# Designing a minibinder against a SET domain

The target is a SET domain-containing protein, from a family known for methylating lysines. The site considered here combines short helices, strands and loops, and the minibinder has 91 residues.

Target sequence: MEKIYKEKSKISGTGIFANSSIKKGEIIFSVKGKRVRSSYSPYNAEHGHRWLAIKKEIWISPFRNNPWWFINHSCNPNAGLKGIKTVVAMKNIKKGEEVTIDYSITEDDPYWEMQCNCGTPNCRKTIRSVRFLPEKLFNKYKPFIRKFLQKSYFENSSR

Starting binder: MKGVKSIEKVGNKYLVRALVPDLEDPEKKVPFVIYIDEKDGKFEVVFSSEIDESDEDGIPQLEPHFEKKDYPTLEEAIEEVKKIIEEKYFN

Predicted starting complex, target first:
Amino acid sequence: MEKIYKEKSKISGTGIFANSSIKKGEIIFSVKGKRVRSSYSPYNAEHGHRWLAIKKEIWISPFRNNPWWFINHSCNPNAGLKGIKTVVAMKNIKKGEEVTIDYSITEDDPYWEMQCNCGTPNCRKTIRSVRFLPEKLFNKYKPFIRKFLQKSYFENSSR
Amino acid sequence: MKGVKSIEKVGNKYLVRALVPDLEDPEKKVPFVIYIDEKDGKFEVVFSSEIDESDEDGIPQLEPHFEKKDYPTLEEAIEEVKKIIEEKYFN
């Protein structure tokens, strides 16, 4: 029995949902895919918006059957990342609840942005990379932001 | 809105931002960004066409293939970017 399943999302298109209760800190899934080395923006590539940066010029292009292919953004997420590619629960997730992540914690590109209509009271409307997270939100997410992205945040905020 | 949202110069690059329907989930609008690099009076566009190759178990695997092409003017490079976006994402 998989911990998650795919379903039509109220947020956007297809999303992923908890198939059973998931406890805070529990591993939900690992991002699996092909490693891609490129000095070019992922957004020049078809499906590049799905790539997960793992370090400078290195991404994972997820397999189409991996849940990362479908995970949606929320400004009030219930999941984040630990290690290189492990998705973990930030808080308890009930059966049937959509599993979401704040895309800012995985995006390093200073030119990337996305419009958000997630419907939460604290929706940022325009979502940008980790470099531009408000300080209070960065501190809240910090245990679930991989270290190379934390470095990008501190480099931007020291200016 | 469909297609190109902005074109802005950043250093030696022209950043073309678009909002396009996701190829597999069209209700989802996703960012698409192409850089046009200005070098020596030419304008370079880089685009990836990912090829859907299945493994022996039939699970699709995407293999990025980066193509690049130079144009003598910015206007020609922009028109190529617009054609790529329309043909790929809007028919």
């Amino acid at each position: 029995m998989e911990k998650i399943y795919k379903e039509k999302s109220k947020i956007s298109g297809t999303g992923i949902f908890a198939n059973s209760s998931i406890k805070k800190g529990e591993i939900i899934f690992s991002v699996k895919g092909k490693r891609v080395r490129s000095s070019y923006s992922p957004y020049n590539a078809e499906h590049g918006h799905r790539w997960l940066a793992i370090k400078k010029e290195i991404w994972i292009s997820p397999f189409r059957n991996n849940p990362w292919w479908f995970i949606n953004h929320s400004c009030n997420p219930n999941a984040g990342l630990k290690g290189i590619k492990t998705v973990v629960a930030m808080k308890n997730i009930k059966k049937g609840e959509e599993v979401t992540i704040d895309y800012s914690i995985t995006e390093d590109d200073p030119y990337w942005e996305m419009q958000c209509n997630c419907g939460t009271p604290n929706c940022r409307k325009t979502i940008r990379s980790v470099r531009f997270l408000p300080e209070k939100l960065f501190n809240k997410y910090k245990p679930f932001i991989r270290k190379f992205l934390q470095k990008s945040y501190f480099e931007n905020s020291s200016r | 809105m469909k297609g190109v949202k902005s074109i802005e110069k950043v250093g030696n690059k022209y950043l073309v931002r678009a909002l396009v329907p996701d190829l597999e989930d069209p209700e989802k609008k996703v960012p698409f960004v192409i850089y046009i690099d200005e070098k020596d009076g030419k304008f370079e566009v880089v685009f990836s066409s990912e090829i859907d190759e299945s493994d022996e178990d039939g699970i699709p695997q995407l293999e990025p293939h980066f193509e690049k092409k130079d144009y003598p003017t910015l206007e020609e490079a922009i028109e190529e970017v617009k054609k790529i976006i329309e043909e790929k994402y809007f028919n």

All structures and binding outcomes here come from computation, with nothing measured. Each step mutates the reference, the best design so far, which at first has no reliable pose. Residues are the binder's unless marked as the target's.

## Step 1: mutations at Val10, Asp25, Ser48 and Lys88

Q: What happens with glutamate in place of Val10, leucine in place of Asp25, glycine in place of Ser48 and glutamate in place of Lys88?

A: The design ranks worse. Neither version docks convincingly, so contacts cannot explain why.

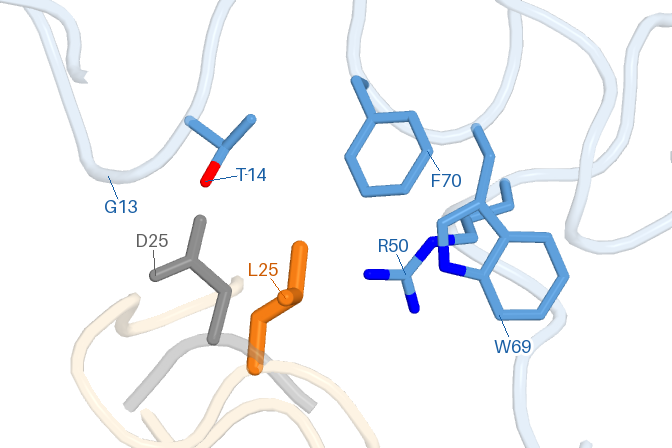
Leucine in place of Asp25 near target Gly13 and Thr14, with the old side chain gray, the new orange and target residues blue. These views use one predicted model apiece and draw its polar contacts as dashes; the discussion ignores those that don't recur across predictions.

## Step 2: glutamate in place of Lys28

Q: What does glutamate in place of Lys28 do?

A: Predicted affinity decreases. This loop position reverses its charge, and the pose stays uncertain.

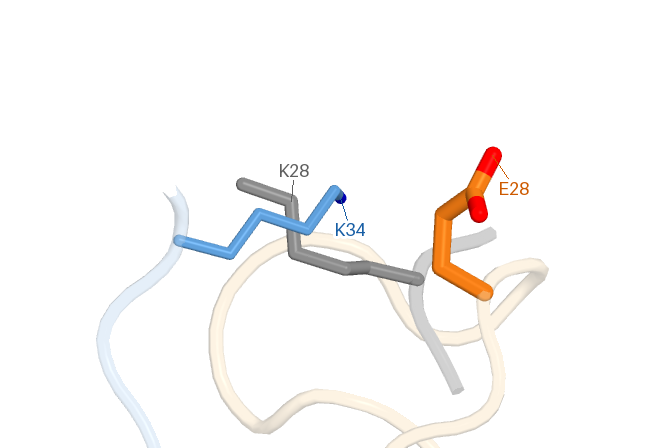
Glutamate in place of Lys28 with target Lys34, the old binder overlaid on the new pose.

## Step 3: tryptophan in place of Asp22

Q: How does tryptophan in place of Asp22 fare?

A: It ranks worse. Trading a small loop acid for a large ring yields no dependable pose.

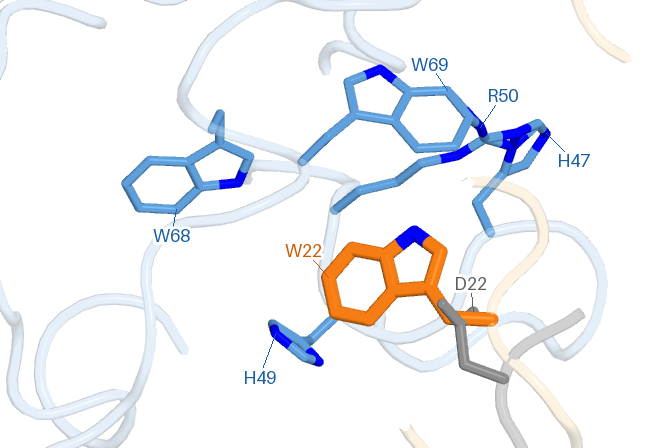
Tryptophan in place of Asp22 near target His49 and Arg50.

## Step 4: mutations at Arg17, Phe32, Phe47 and Phe66

Q: What about glutamate in place of Arg17, leucine in place of Phe32, asparagine in place of Phe47 and tyrosine in place of Phe66?

A: These strand mutations together rank worse, again without trustworthy contacts. The starting design remains the reference.

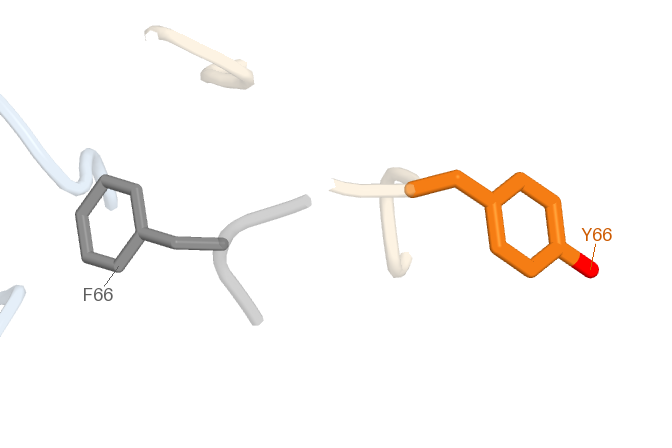
Tyrosine in place of Phe66, the old binder overlaid on the new pose, with no target residue close enough to draw.

## Step 5: asparagine in place of Glu50

Q: What follows from asparagine in place of Glu50?

A: Predicted affinity increases, and this becomes the reference. A credible pose appears, with Asn50, on the fourth strand, touching and hydrogen-bonding to target Glu46. The old glutamate may have repelled that acid.

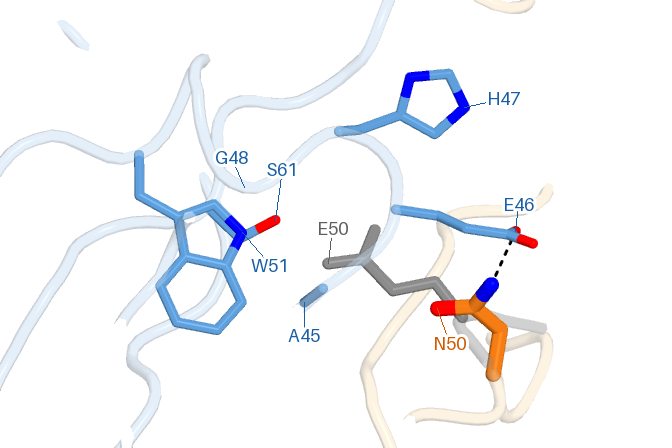
Asparagine in place of Glu50 near target Glu46.

## Step 6: leucine in place of Asn50

Q: And leucine in place of Asn50?

A: The ranking is about level, so Asn50 stays. Leucine keeps no steady hold on target Glu46, which suggests that shedding the negative charge matters more than the hydrogen bond.

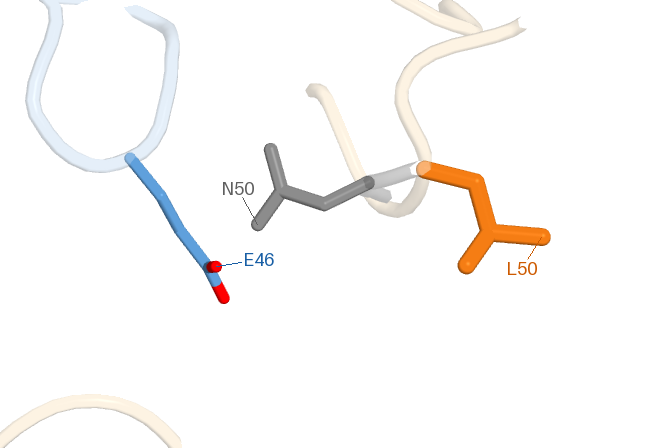
Leucine in place of Asn50 with target Glu46.

## Step 7: tyrosine in place of Phe32

Q: What does tyrosine in place of Phe32 change?

A: Predicted affinity hardly moves, and Phe32 stays. On the third strand, phenylalanine grazes target Tyr43, Asn44 and Ala45, while tyrosine rests against target Asn44. Gains and losses elsewhere may cancel.

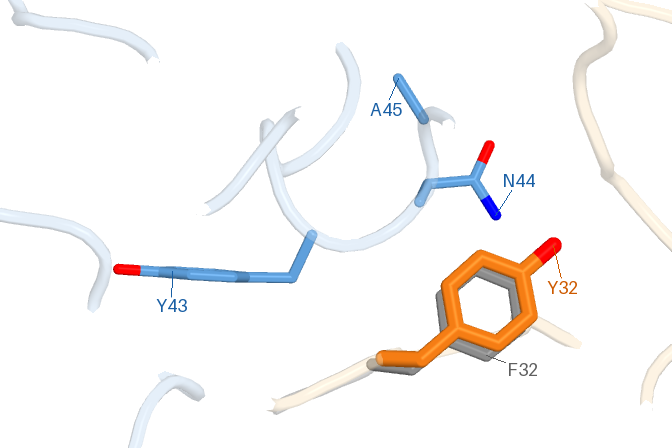
Tyrosine in place of Phe32 near target Tyr43, Asn44 and Ala45.

## Step 8: mutations at Leu15, Val30, Lys68 and Tyr89

Q: How do isoleucine in place of Leu15, glutamine in place of Val30, tryptophan in place of Lys68 and phenylalanine in place of Tyr89 fare?

A: The set ranks worse, and the pose becomes unreliable. Only Val30 has a firm contact in the reference, against target His49. A polar glutamine may suit that spot poorly, but no mutation is isolated.

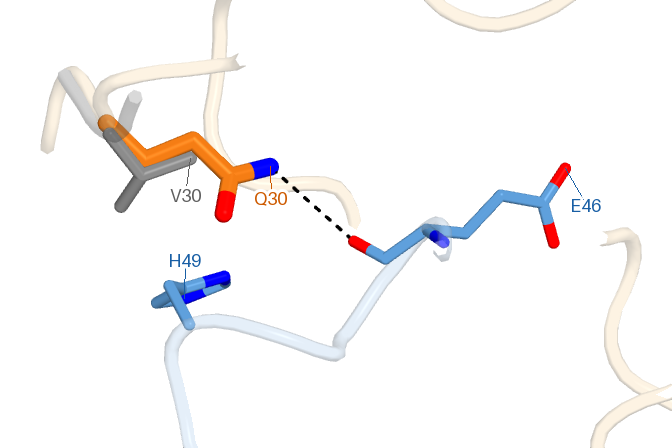
Glutamine in place of Val30 near target Glu46 and His49.

## Step 9: mutations at Arg17, Lys29, Val46 and Leu62

Q: What comes of leucine in place of Arg17, leucine in place of Lys29, methionine in place of Val46 and tyrosine in place of Leu62?

A: Predicted affinity decreases sharply, with no settled pose. Three strand contacts are altered at once: Arg17 with target Tyr111, Val46 with target Tyr40 and Leu62 with target His47. Any could be responsible.

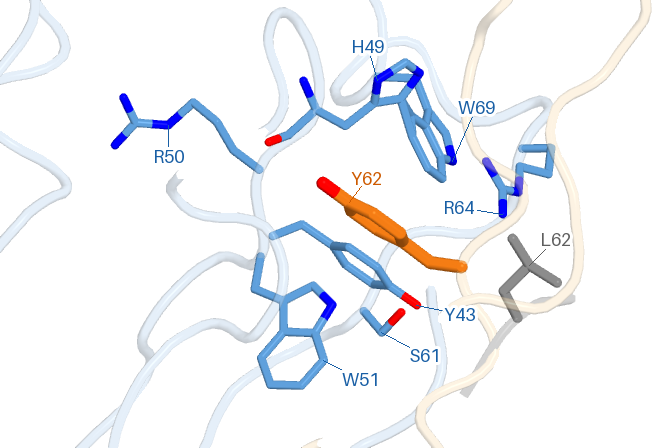
Tyrosine in place of Leu62 near target Trp51, Ser61 and Arg64.

## Step 10: valine in place of Lys28

Q: What about valine in place of Lys28?

A: It ranks far worse and no longer docks reliably. Lysine hydrogen-bonds to target Asn72, despite the like charge of target Arg50 nearby. Neither valine nor the earlier glutamate offers a long side chain ending in a donor, which this spot probably needs.

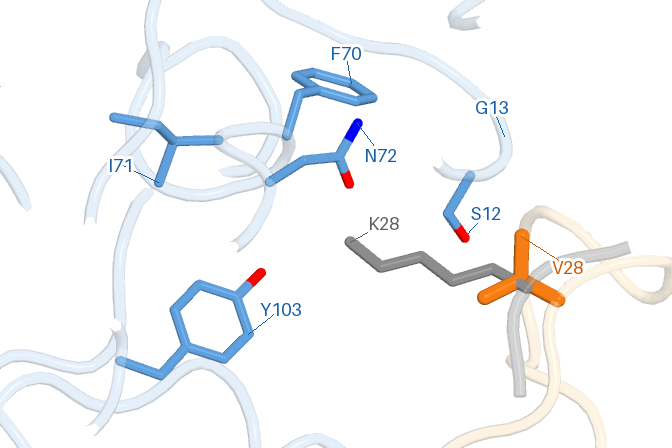
Valine in place of Lys28 near target Phe70 and Asn72.

## Step 11: histidine in place of Lys88

Q: How does histidine in place of Lys88 compare?

A: Predicted affinity decreases, and the pose turns doubtful. From the helix, lysine forms a salt bridge with target Glu46. Histidine, shorter and mostly neutral, is probably a poor substitute.

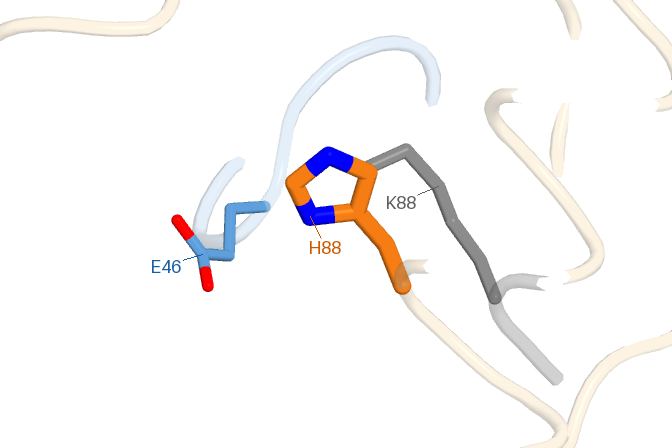
Histidine in place of Lys88 with target Glu46.

## Step 12: lysine in place of Leu15

Q: What is the effect of lysine in place of Leu15?

A: The design ranks worse and loses its clear pose. Leu15, on the second strand, has no steady target contact here, so the contacts offer no explanation.

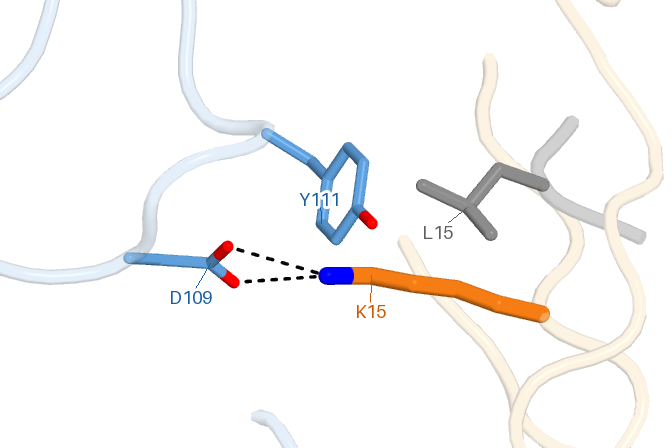
Lysine in place of Leu15 near target Asp109 and Tyr111.

## Step 13: tyrosine in place of Leu23

Q: And tyrosine in place of Leu23?

A: Predicted affinity decreases, leaving the pose uncertain. This loop leucine nestles against target Glu46 and His47, where a rigid ring may fit badly.

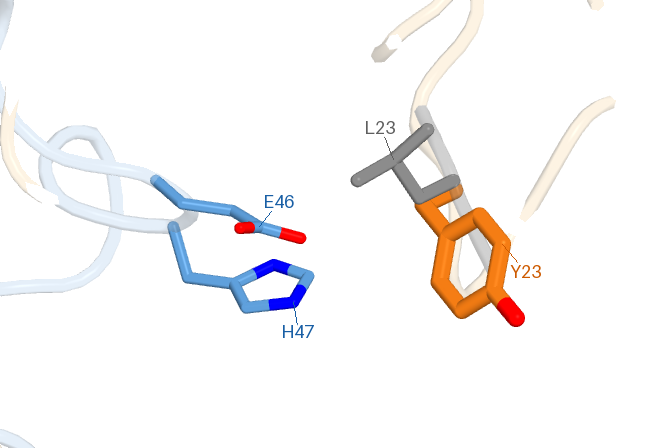
Tyrosine in place of Leu23 near target Glu46 and His47.

## Step 14: leucine in place of Val33

Q: What does leucine in place of Val33 do?

A: It ranks better and becomes the reference. Both residues, on the third strand, touch target Tyr43 and share a backbone hydrogen bond with it. Leucine also reaches target Trp112, so the gain plausibly comes from fuller packing against these aromatic rings.

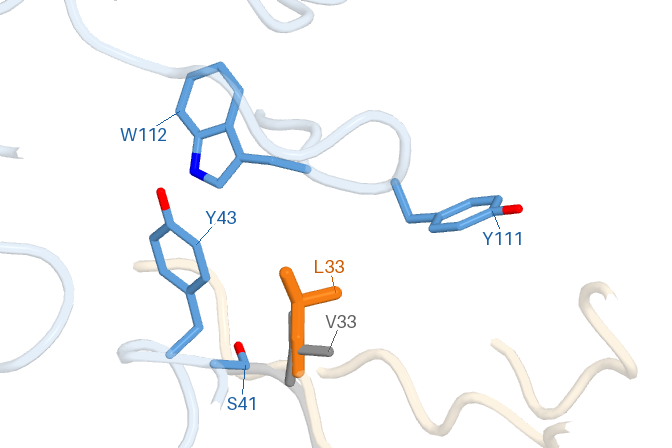
Leucine in place of Val33 near target Tyr43 and Trp112.

## Step 15: isoleucine in place of Glu63

Q: What happens with isoleucine in place of Glu63?

A: Predicted affinity is essentially unchanged, and the reference stands. On the fifth strand, a salt bridge to target Lys34 gives way to packing against it, so the charge pair seems dispensable.

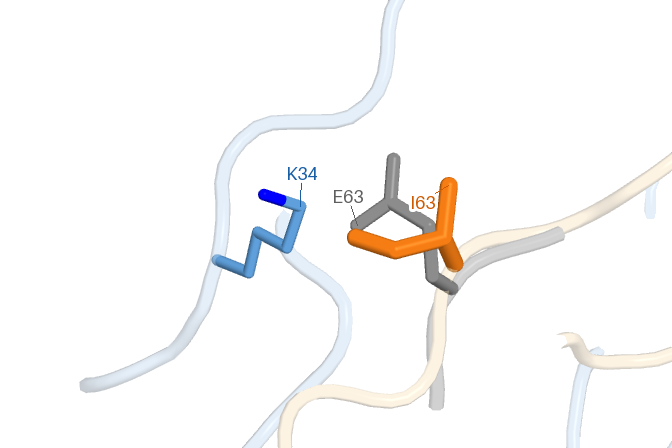
Isoleucine in place of Glu63 with target Lys34.

## Step 16: mutations at Leu23, Val30, Pro31 and Phe32

Q: How about valine in place of Leu23, leucine in place of Val30, asparagine in place of Pro31 and glutamate in place of Phe32?

A: The combination ranks worse, and the pose shifts. Position 23 loses target Glu46 and His47, position 31 moves from target Trp112 to Met114, and position 32 leaves target Asn44. Leu30 still meets target His49, but Asp22 and Glu24 lose hydrogen bonds. The cost cannot be assigned to one mutation.

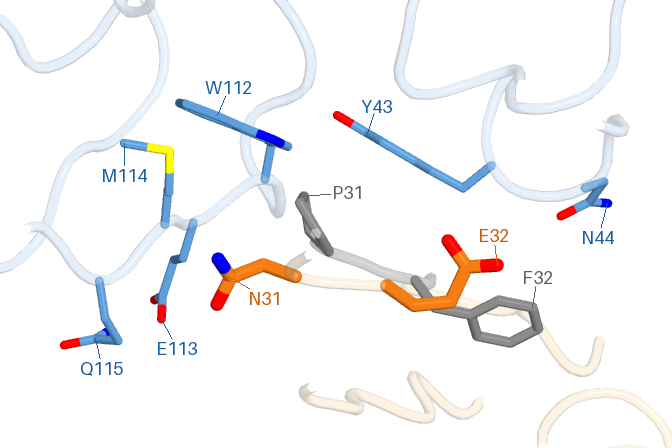
Asparagine in place of Pro31 and glutamate in place of Phe32, near target Tyr43, Trp112 and Met114.

## Step 17: mutations at Glu53, Gln61, Glu63 and Phe66

Q: What results from serine in place of Glu53, valine in place of Gln61, isoleucine in place of Glu63 and tyrosine in place of Phe66?

A: Predicted affinity increases greatly, and all four strand mutations are kept. Ser53 hydrogen-bonds to target Lys34, where Glu53 had no steady contact. Tyr66 still rests on target Tyr40, and its hydroxyl can account for a new hydrogen bond to target Ser38. Position 61 gives up target Phe63, position 63 loses its salt bridge, and Arg17 gains one with target Glu113.

The new hydrogen bonds may help, but the credit belongs to the group: Ile63 alone is neutral, and Tyr66 also appears in the losing set of step 4.

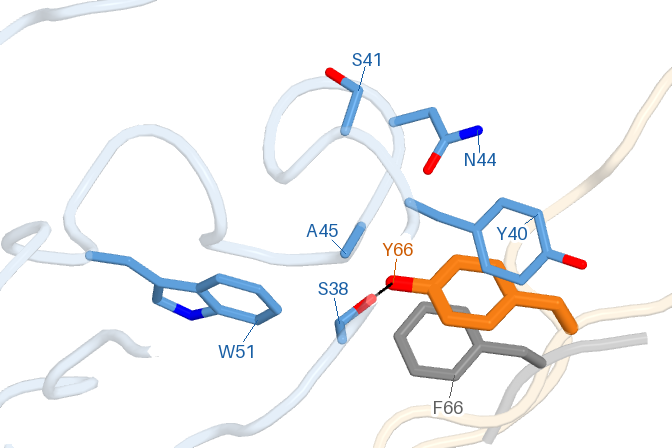
Tyrosine in place of Phe66 near target Ser38 and Tyr40.

## What this target wants from a binder

The design from step 17 is the overall best. Carrying Leu33, Asn50, Ser53, Val61, Ile63 and Tyr66, it ranks far better than the start and has a confidently modelled interface.

Final binder: MKGVKSIEKVGNKYLVRALVPDLEDPEKKVPFLIYIDEKDGKFEVVFSSNIDSSDEDGIPVLIPHYEKKDYPTLEEAIEEVKKIIEEKYFN

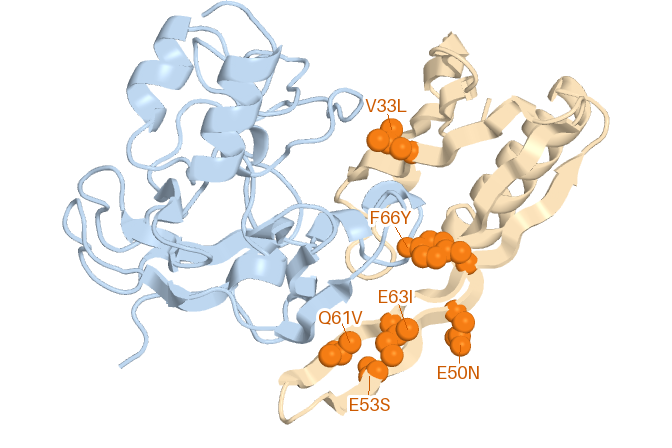
The final complex, with the target pale blue, the binder pale orange and the mutated side chains as orange spheres.

The predictions favor backbone pairing supported by nonpolar side chains. Leu33 pairs with target Tyr43 and reaches target Trp112, while Pro60 and Leu62 pair with target Arg35. Val10, Leu15 and Tyr35 gather on target Tyr111.

They also favor a largely polar loop. Lys28 donates hydrogen bonds to target Asn72 and the backbone of target Thr14 and Phe70. Asp22 and Glu24 form salt bridges with target Arg50 and Arg64, and Leu23 lies against target Glu46. Elsewhere, hydroxyls at 53 and 66 meet target Lys34 and Ser38, and an uncharged residue suits position 50.

The mutations to avoid, by these predictions, are glutamate at 50, glutamate or valine at 28, large rings at 22 or 23, lysine at 15 and histidine at 88.